# Substitutions in a nanobody modelled against YybR

The target was YybR, a putative bacterial HTH-type transcriptional regulator.

Target sequence: MEQEIKAEASLQGKPDTVSPDTCPVRRTLEILSGKWRSRILYELCQKPSYRFGELKKAIPKITNTMLTSTLRDLEELGIVTREQFNEIPPHVEYSLTDKGRALFPIFVEMAKWGEAYL

Starting nanobody, numbered sequentially along the chain: QVQLVESGGGSVQAGGSLRLSCAASGNLSSIRGVGWFRQAPGKEREGVAALNTGDGTTYYADSVKGRFTVSLDNAKNTVYLQMNSLKPEDTALYYCAASYFGFLEDFGDERIWAYWGQGTQVTVSA

Predicted starting complex, target first:
Amino acid sequence: MEQEIKAEASLQGKPDTVSPDTCPVRRTLEILSGKWRSRILYELCQKPSYRFGELKKAIPKITNTMLTSTLRDLEELGIVTREQFNEIPPHVEYSLTDKGRALFPIFVEMAKWGEAYL
Amino acid sequence: QVQLVESGGGSVQAGGSLRLSCAASGNLSSIRGVGWFRQAPGKEREGVAALNTGDGTTYYADSVKGRFTVSLDNAKNTVYLQMNSLKPEDTALYYCAASYFGFLEDFGDERIWAYWGQGTQVTVSA
């Protein structure tokens, strides 16, 4: 009779199955990391939507290329939504998704920590 | 840190008026929203009114629109809630709250509010 190897609870797994790379905290920090992501997300927490030019004005040191690529990354992550309005002239607005708004409690606690320790 | 202290509560007959005050102190430089919540006995706390400190936009629960006005006196760092045409249903403990965020379209969502006062009681008798 061959002993069945079960994937049961273990305090010590194989090195490649228990790693910091799968930690939910680390994965969340990766989503929020990047030179401009936190700054853009801060602005998006301040009103319902932004035009590209409004974000650029709010973050004067960001280049158009960096703003475009960072917004695209956040959209791909499902945190930001982009809506195009076909007016004359046409315009685009950016806002947080429901997934993005779920970050509010995390940001509040980060702000409290920052005020206490930084 | 931010401290919020409410005052101005009391007893009033239906149809009357009260003005609540919320004195804010501490580091206010990062605060972008202020607002009022209330909790009636046996009920969940609910948002009443909010104000974006950056652009002055105000928000109200449907149950108080046209009767309540939220305002801010920057010189005194004080938030007001003017309550007119009071009804017995307005009886509650009223809380002042402050947020780091100016997105207040869903101001009743308590997750956006970082700081809370102790509350001031409003009692409206028939």

Every structure and effect on binding below was a computed estimate, and none was measured.

## The core of CDR3

The first trial, F101->Y, changed a CDR3 ring that lay among the target's C45, F104, F107 and V108. The variant's predicted grip on the target loosened, and no reliable pose emerged. That largely nonpolar pocket probably had neither room nor a partner for a hydroxyl. The starting sequence remained the working design.

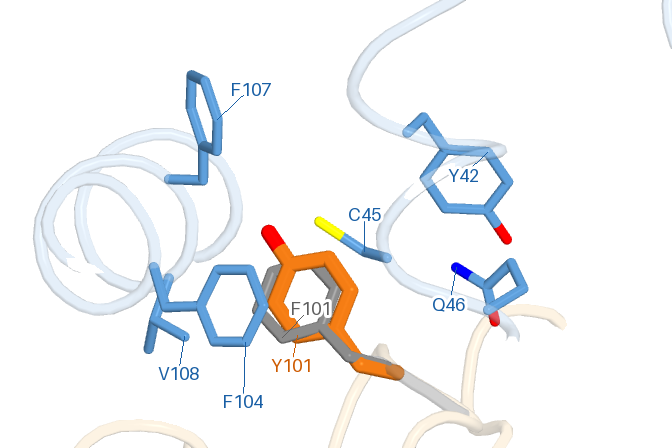
F101->Y near target C45, F104, F107 and V108, with the old side chain gray, the new one orange and target residues blue. Only one of the repeated predictions is pictured each time, with dashes for its possible hydrogen bonds; a bond that most other predictions lack is treated as absent in the text.

Next door, Y100->F removed the hydroxyl from a tyrosine that touched target A111 and E115 and hydrogen-bonded to the latter. Set against the working design, the variant was predicted to bind about equally, and it was not kept. Phenylalanine retained the packing without the hydrogen bond, suggesting that the ring mattered more than the hydroxyl.

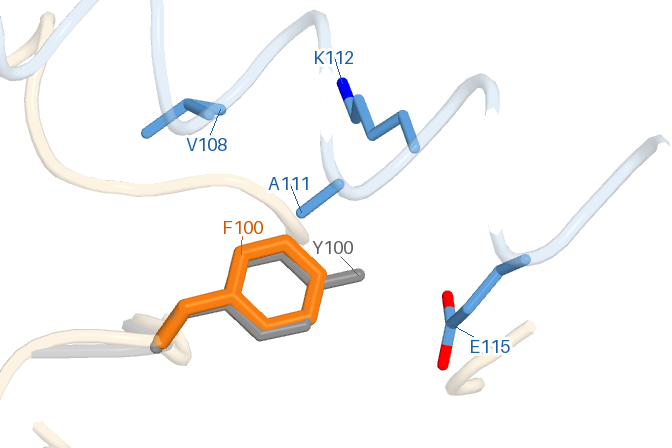
Y100->F beside target V108, A111, K112 and E115.

E105->L replaced a CDR3 glutamate resting on the target's loop residue P48. With it, the modelled binder held the target more firmly, and this became the working design. Leucine also rested on P48, and a hydrocarbon side chain plausibly suited the proline ring better than a carboxylate did. Elsewhere, binder R32 gained a hydrogen bond to target Y42, while binder Y100 stopped packing against E115.

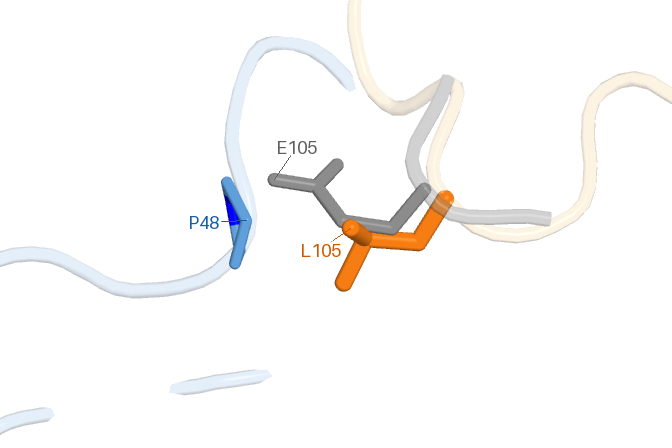
E105->L beside target P48.

Consider Y100->R, at the tyrosine that now packed on target A111 and still hydrogen-bonded to E115. It worsened predicted binding greatly and was discarded. Pairing arginine with E115 might have looked attractive, but the complex had no dependable pose. The aromatic ring may have been needed to seat the loop.

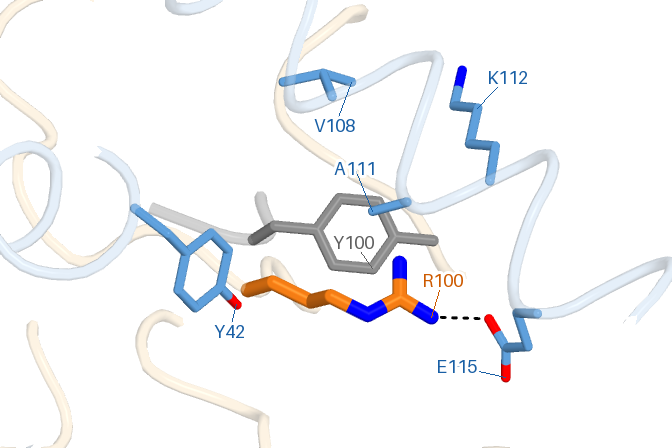
Y100->R with target Y42, V108, A111, K112 and E115.

## The C-terminal side of CDR3

Y115->Q altered another binder tyrosine that hydrogen-bonded to target E115. The computed grip loosened, so the tyrosine stayed. Glutamine lost that bond and only grazed target K112, although binder Y100 regained its packing on E115. The shorter, more flexible side chain probably could not present a donor in the same place.

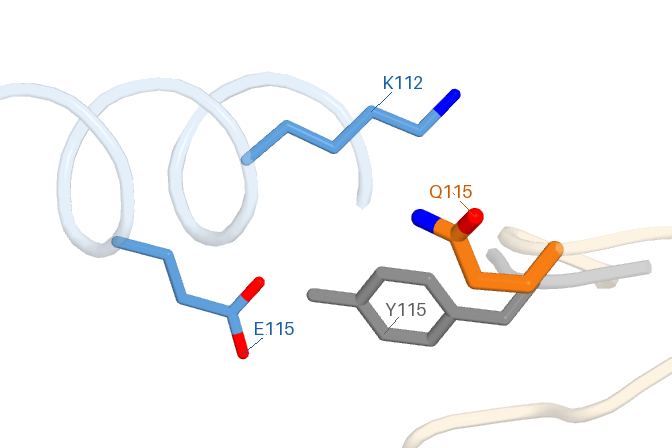
Y115->Q near target K112 and E115.

I112->L swapped the binder's isoleucine, which leaned on the helical target residue F104, for its isomer. The variant was a weaker predicted binder than the working design and was dropped. Leucine still touched F104, and binder Y100 again packed on E115, so the contacts offered no clear explanation.

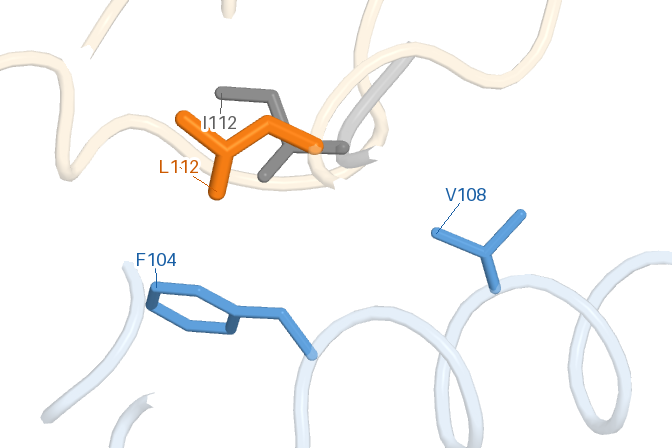
I112->L beside target F104 and V108.

I112->N put a small amide in place of that same isoleucine against target F104. The binder was now expected to hold the target more firmly, and the substitution joined L105 in the working design. Asparagine touched F104 too, with no new hydrogen bond to the target. The gain was unexplained, but the position did not appear to require a hydrophobic side chain.

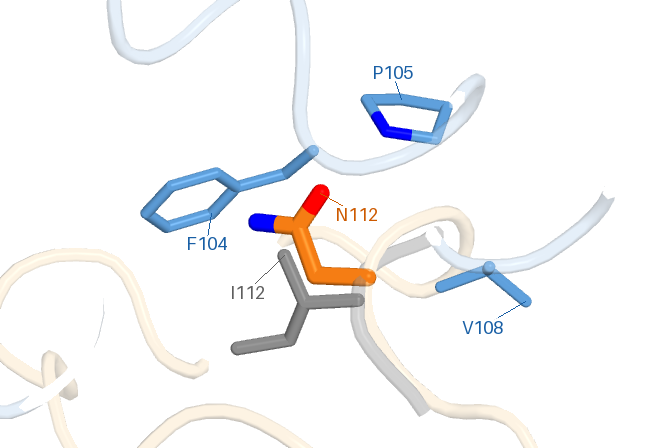
I112->N with target F104, P105 and V108.

## CDR3 against target residues 44 to 48

F103->I changed a binder residue whose ring touched target P48, R101 and F104, and whose backbone hydrogen-bonded to that of C45. Predicted binding worsened, and the change was rejected. Isoleucine kept the backbone bond and packed on target C45, K47, L96 and F104. Binder D106 gained a salt bridge to target R101, but binder L105 left P48. Branching close to the backbone may have fitted this spot poorly.

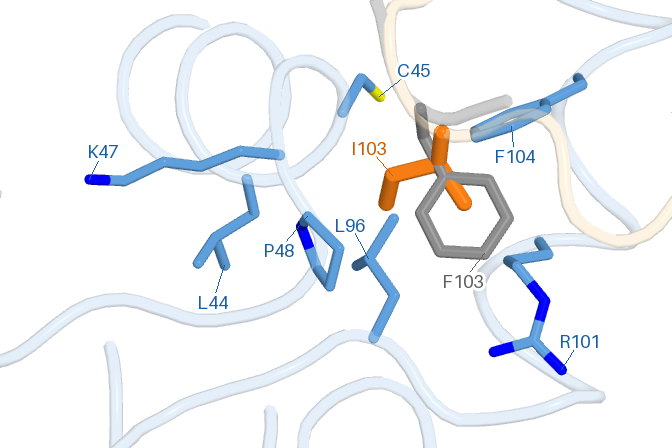
F103->I among target L44, C45, K47, P48, L96, R101 and F104.

G102->Y added a large side chain to a binder glycine whose backbone hydrogen-bonded to target C45 and Q46. The modelled grip loosened drastically, and glycine was retained. Tyrosine packed on Q46, but those backbone bonds vanished, as did the bond from binder N52 to the Q46 backbone and the contact of binder L105 with P48. New packing of binder A114 on target K112 did not compensate. The loop's close approach probably depended on glycine's small size or backbone freedom.

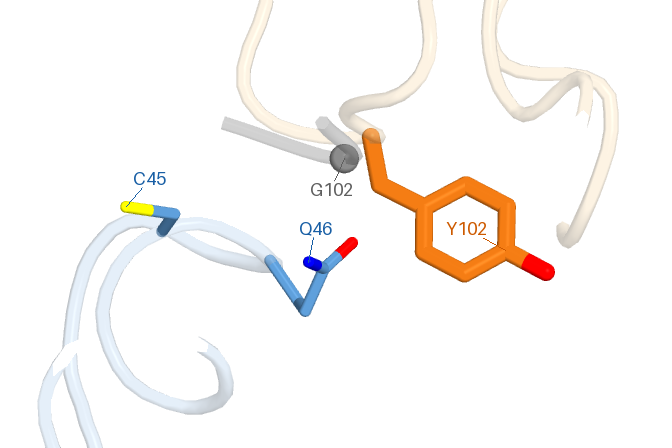
G102->Y beside target C45 and Q46.

F103->N returned to the phenylalanine that touched target P48, R101 and F104 and bonded through its backbone to C45. This variant was a stronger predicted binder and became the working design. Asparagine kept the C45 bond, packed on target C45, K47 and F104, and added a hydrogen bond to the backbone of target L44. Binder L105 and D106 both came against target R101, with D106 forming a salt bridge. Since the isoleucine variant also had that bridge, the likelier advantages were the L44 bond and the preserved contact of L105 with P48.

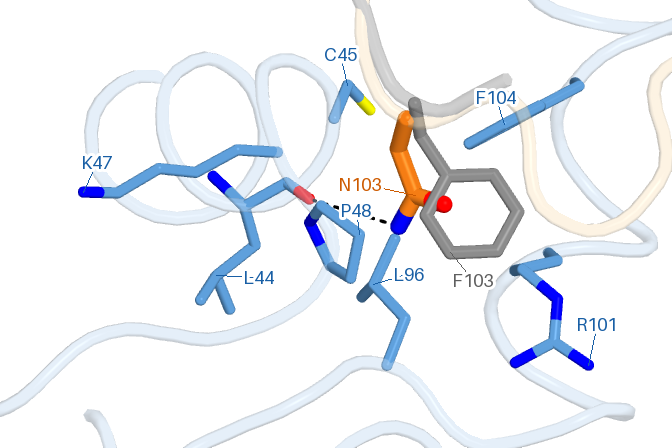
F103->N among target L44, C45, K47, P48, L96, R101 and F104.

N103->Q lengthened the new amide, which bonded to the target's L44 backbone and touched C45, K47 and F104. With it, the modelled binder held the target less firmly, so asparagine stayed. Glutamine made backbone bonds with target C45 and Q46 and packed along C45, Q46 and K47, but lost L44 and F104, while binder L105 left R101. The extra methylene probably carried the amide past its partner.

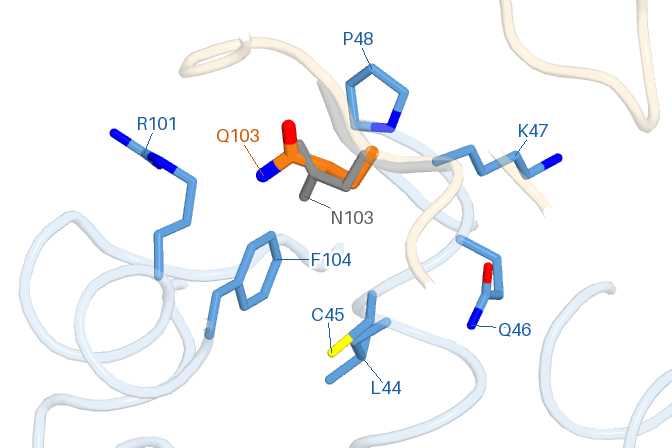
N103->Q with target L44 through P48, R101 and F104.

## CDR2 and CDR1

Consider T57->K, at a CDR2 threonine with no consistent target contact. It left predicted binding essentially alone and was not adopted. Lysine found no lasting partner either, as might be expected outside the interface.

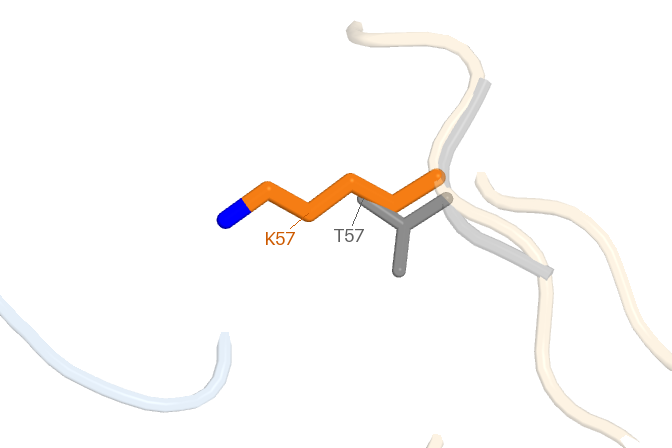
T57->K, with no target residue near enough to draw.

In CDR1, R32->S shortened the arginine that hydrogen-bonded to target Y42. The predicted grip neither tightened nor loosened appreciably, and arginine remained. Serine bonded to target Q46 instead, as did the backbone of binder Y100. One polar arrangement seemed to stand in for another.

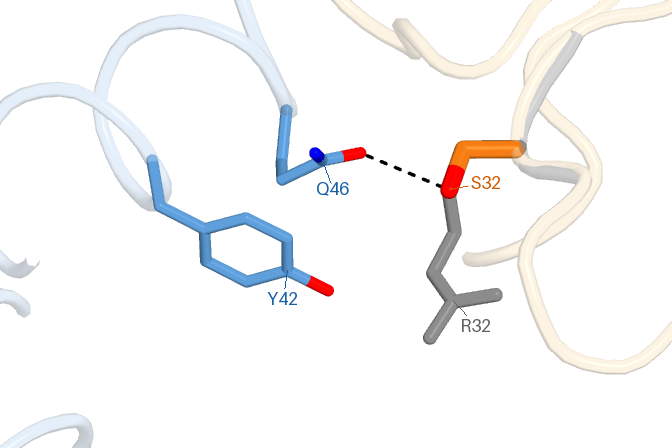
R32->S near target Y42 and Q46.

## CDR3 along the target's helices

Y100->F was tried again in the updated working design, where the tyrosine touched target A111 and bonded to E115. Once more the variant was a roughly equivalent binder in the prediction, and it was left aside. Phenylalanine kept only the A111 contact, reinforcing the inference that the hydroxyl contributed little.

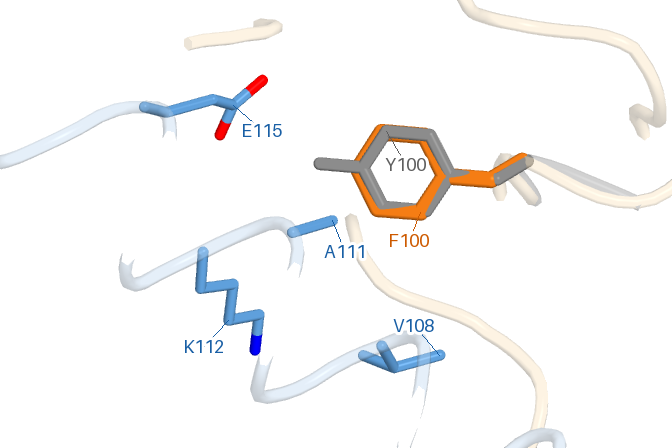
Y100->F beside target V108, A111, K112 and E115.

D106->M replaced the CDR3 aspartate that lay against target R101 and formed a salt bridge with it. The binder was predicted to hold the target less firmly, and the substitution was dropped. Methionine scarcely reached R101, and binder L105 lost that residue too, though binder Y100 packed on E115. Losing the charge pair was the likely cost.

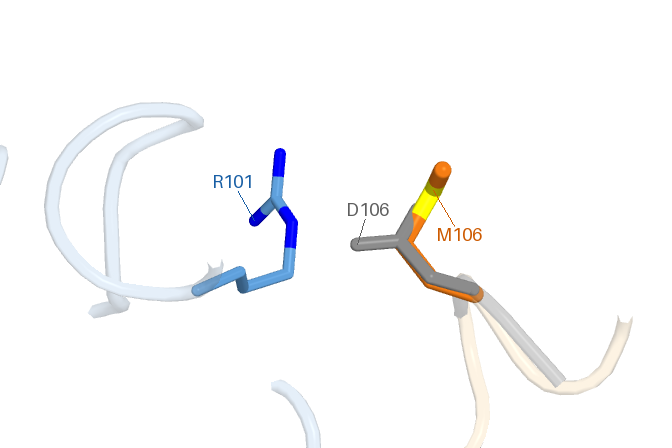
D106->M beside target R101.

N103->R brought a long, positive side chain to the binder position that bonded to the target's L44 backbone and touched C45, K47 and F104. It worsened predicted binding severely and was rejected. Arginine made backbone bonds with target C45 and Q46 and packed on K47, P48 and R101, putting like charges close together at R101. The L44 bond disappeared, and binder L105 and D106 both lost R101, salt bridge included. Repulsion and bulk probably acted together.

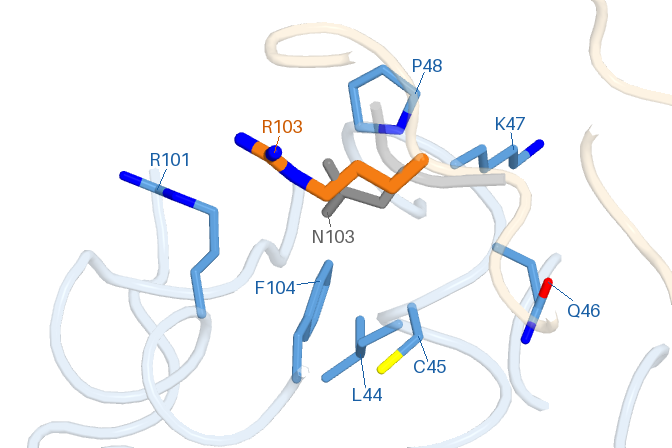
N103->R with target L44 through P48, R101 and F104.

F101->V shrank the binder's ring in the pocket formed by target C45, F104, F107 and V108. The computed grip loosened, and phenylalanine stayed. Valine reached only F104, and hydrogen bonds were lost from binder Y100 and Y115 to E115 and from binder G102 to Q46. Taken with the tyrosine result, this suggested a pocket closely matched to phenylalanine, whose filling helped position the rest of CDR3.

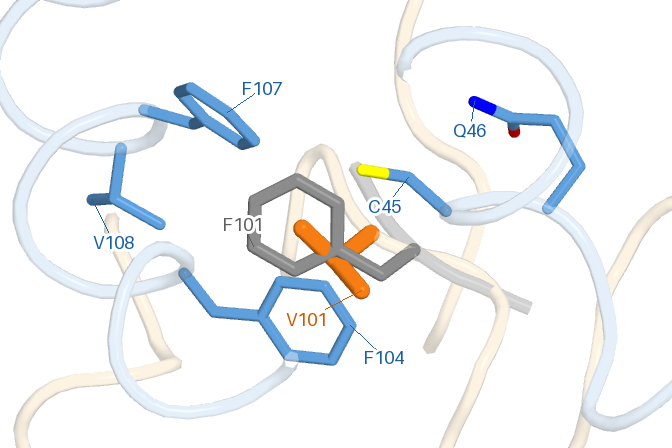
F101->V near target C45, Q46, F104, F107 and V108.

D106->Y offered an aromatic ring in place of the aspartate paired with target R101. Against the working design, the variant was a weaker predicted binder and was not kept. Tyrosine packed on R101 without a salt bridge. Binder N103 gained a backbone bond to target Q46 but left F104, and binder L105 left R101. As with methionine, a neutral side chain seemed a poor replacement for the charge.

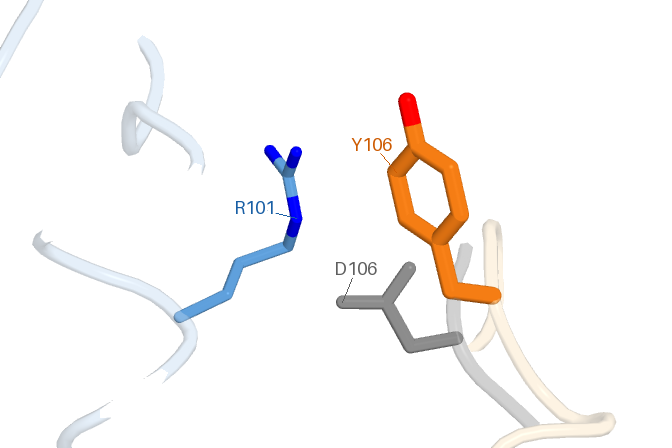
D106->Y beside target R101.

## The interface as a whole

The best design overall carried E105->L/I112->N/F103->N. It was predicted to bind far better than the starting nanobody, with a confidently modelled interface.

Final sequence: QVQLVESGGGSVQAGGSLRLSCAASGNLSSIRGVGWFRQAPGKEREGVAALNTGDGTTYYADSVKGRFTVSLDNAKNTVYLQMNSLKPEDTALYYCAASYFGNLLDFGDERNWAYWGQGTQVTVSA

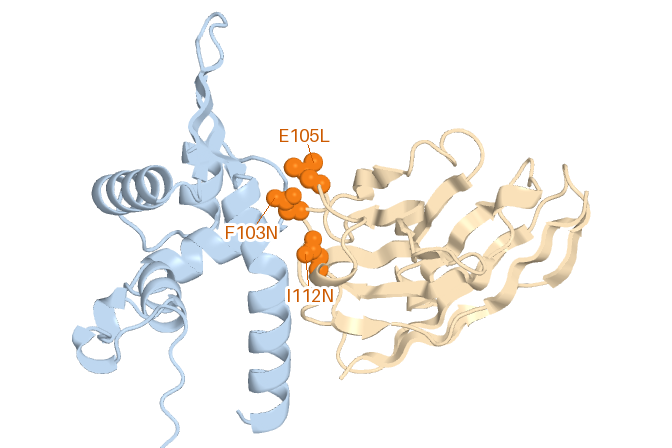
The final complex, with the target pale blue, the binder pale orange and side chains differing from the start as orange spheres.

The predictions favored an interface carried mainly by CDR3, with binder F101 filling the pocket of target C45, F104, F107 and V108. Beside it, they favored glycine at binder position 102 and asparagine at 103, allowing close hydrogen bonding along target L44 to Q46. Leucine at binder 105 suited target P48, and aspartate at 106 complemented target R101.

On the other side, they favored an aromatic ring at binder 100 against target A111, with the hydroxyl optional, and tyrosine at binder 115 reaching target E115. At binder 112, asparagine was preferred to isoleucine or leucine, for reasons that remained unclear. Binder positions 32 and 57 tolerated the changes tried.

The predictions argued against shrinking or hydroxylating the binder's F101, adding bulk at 102, lengthening the amide at 103 or removing the charge at 106. Arginine was especially disfavored at binder 100 and at 103, where it approached the target's own R101.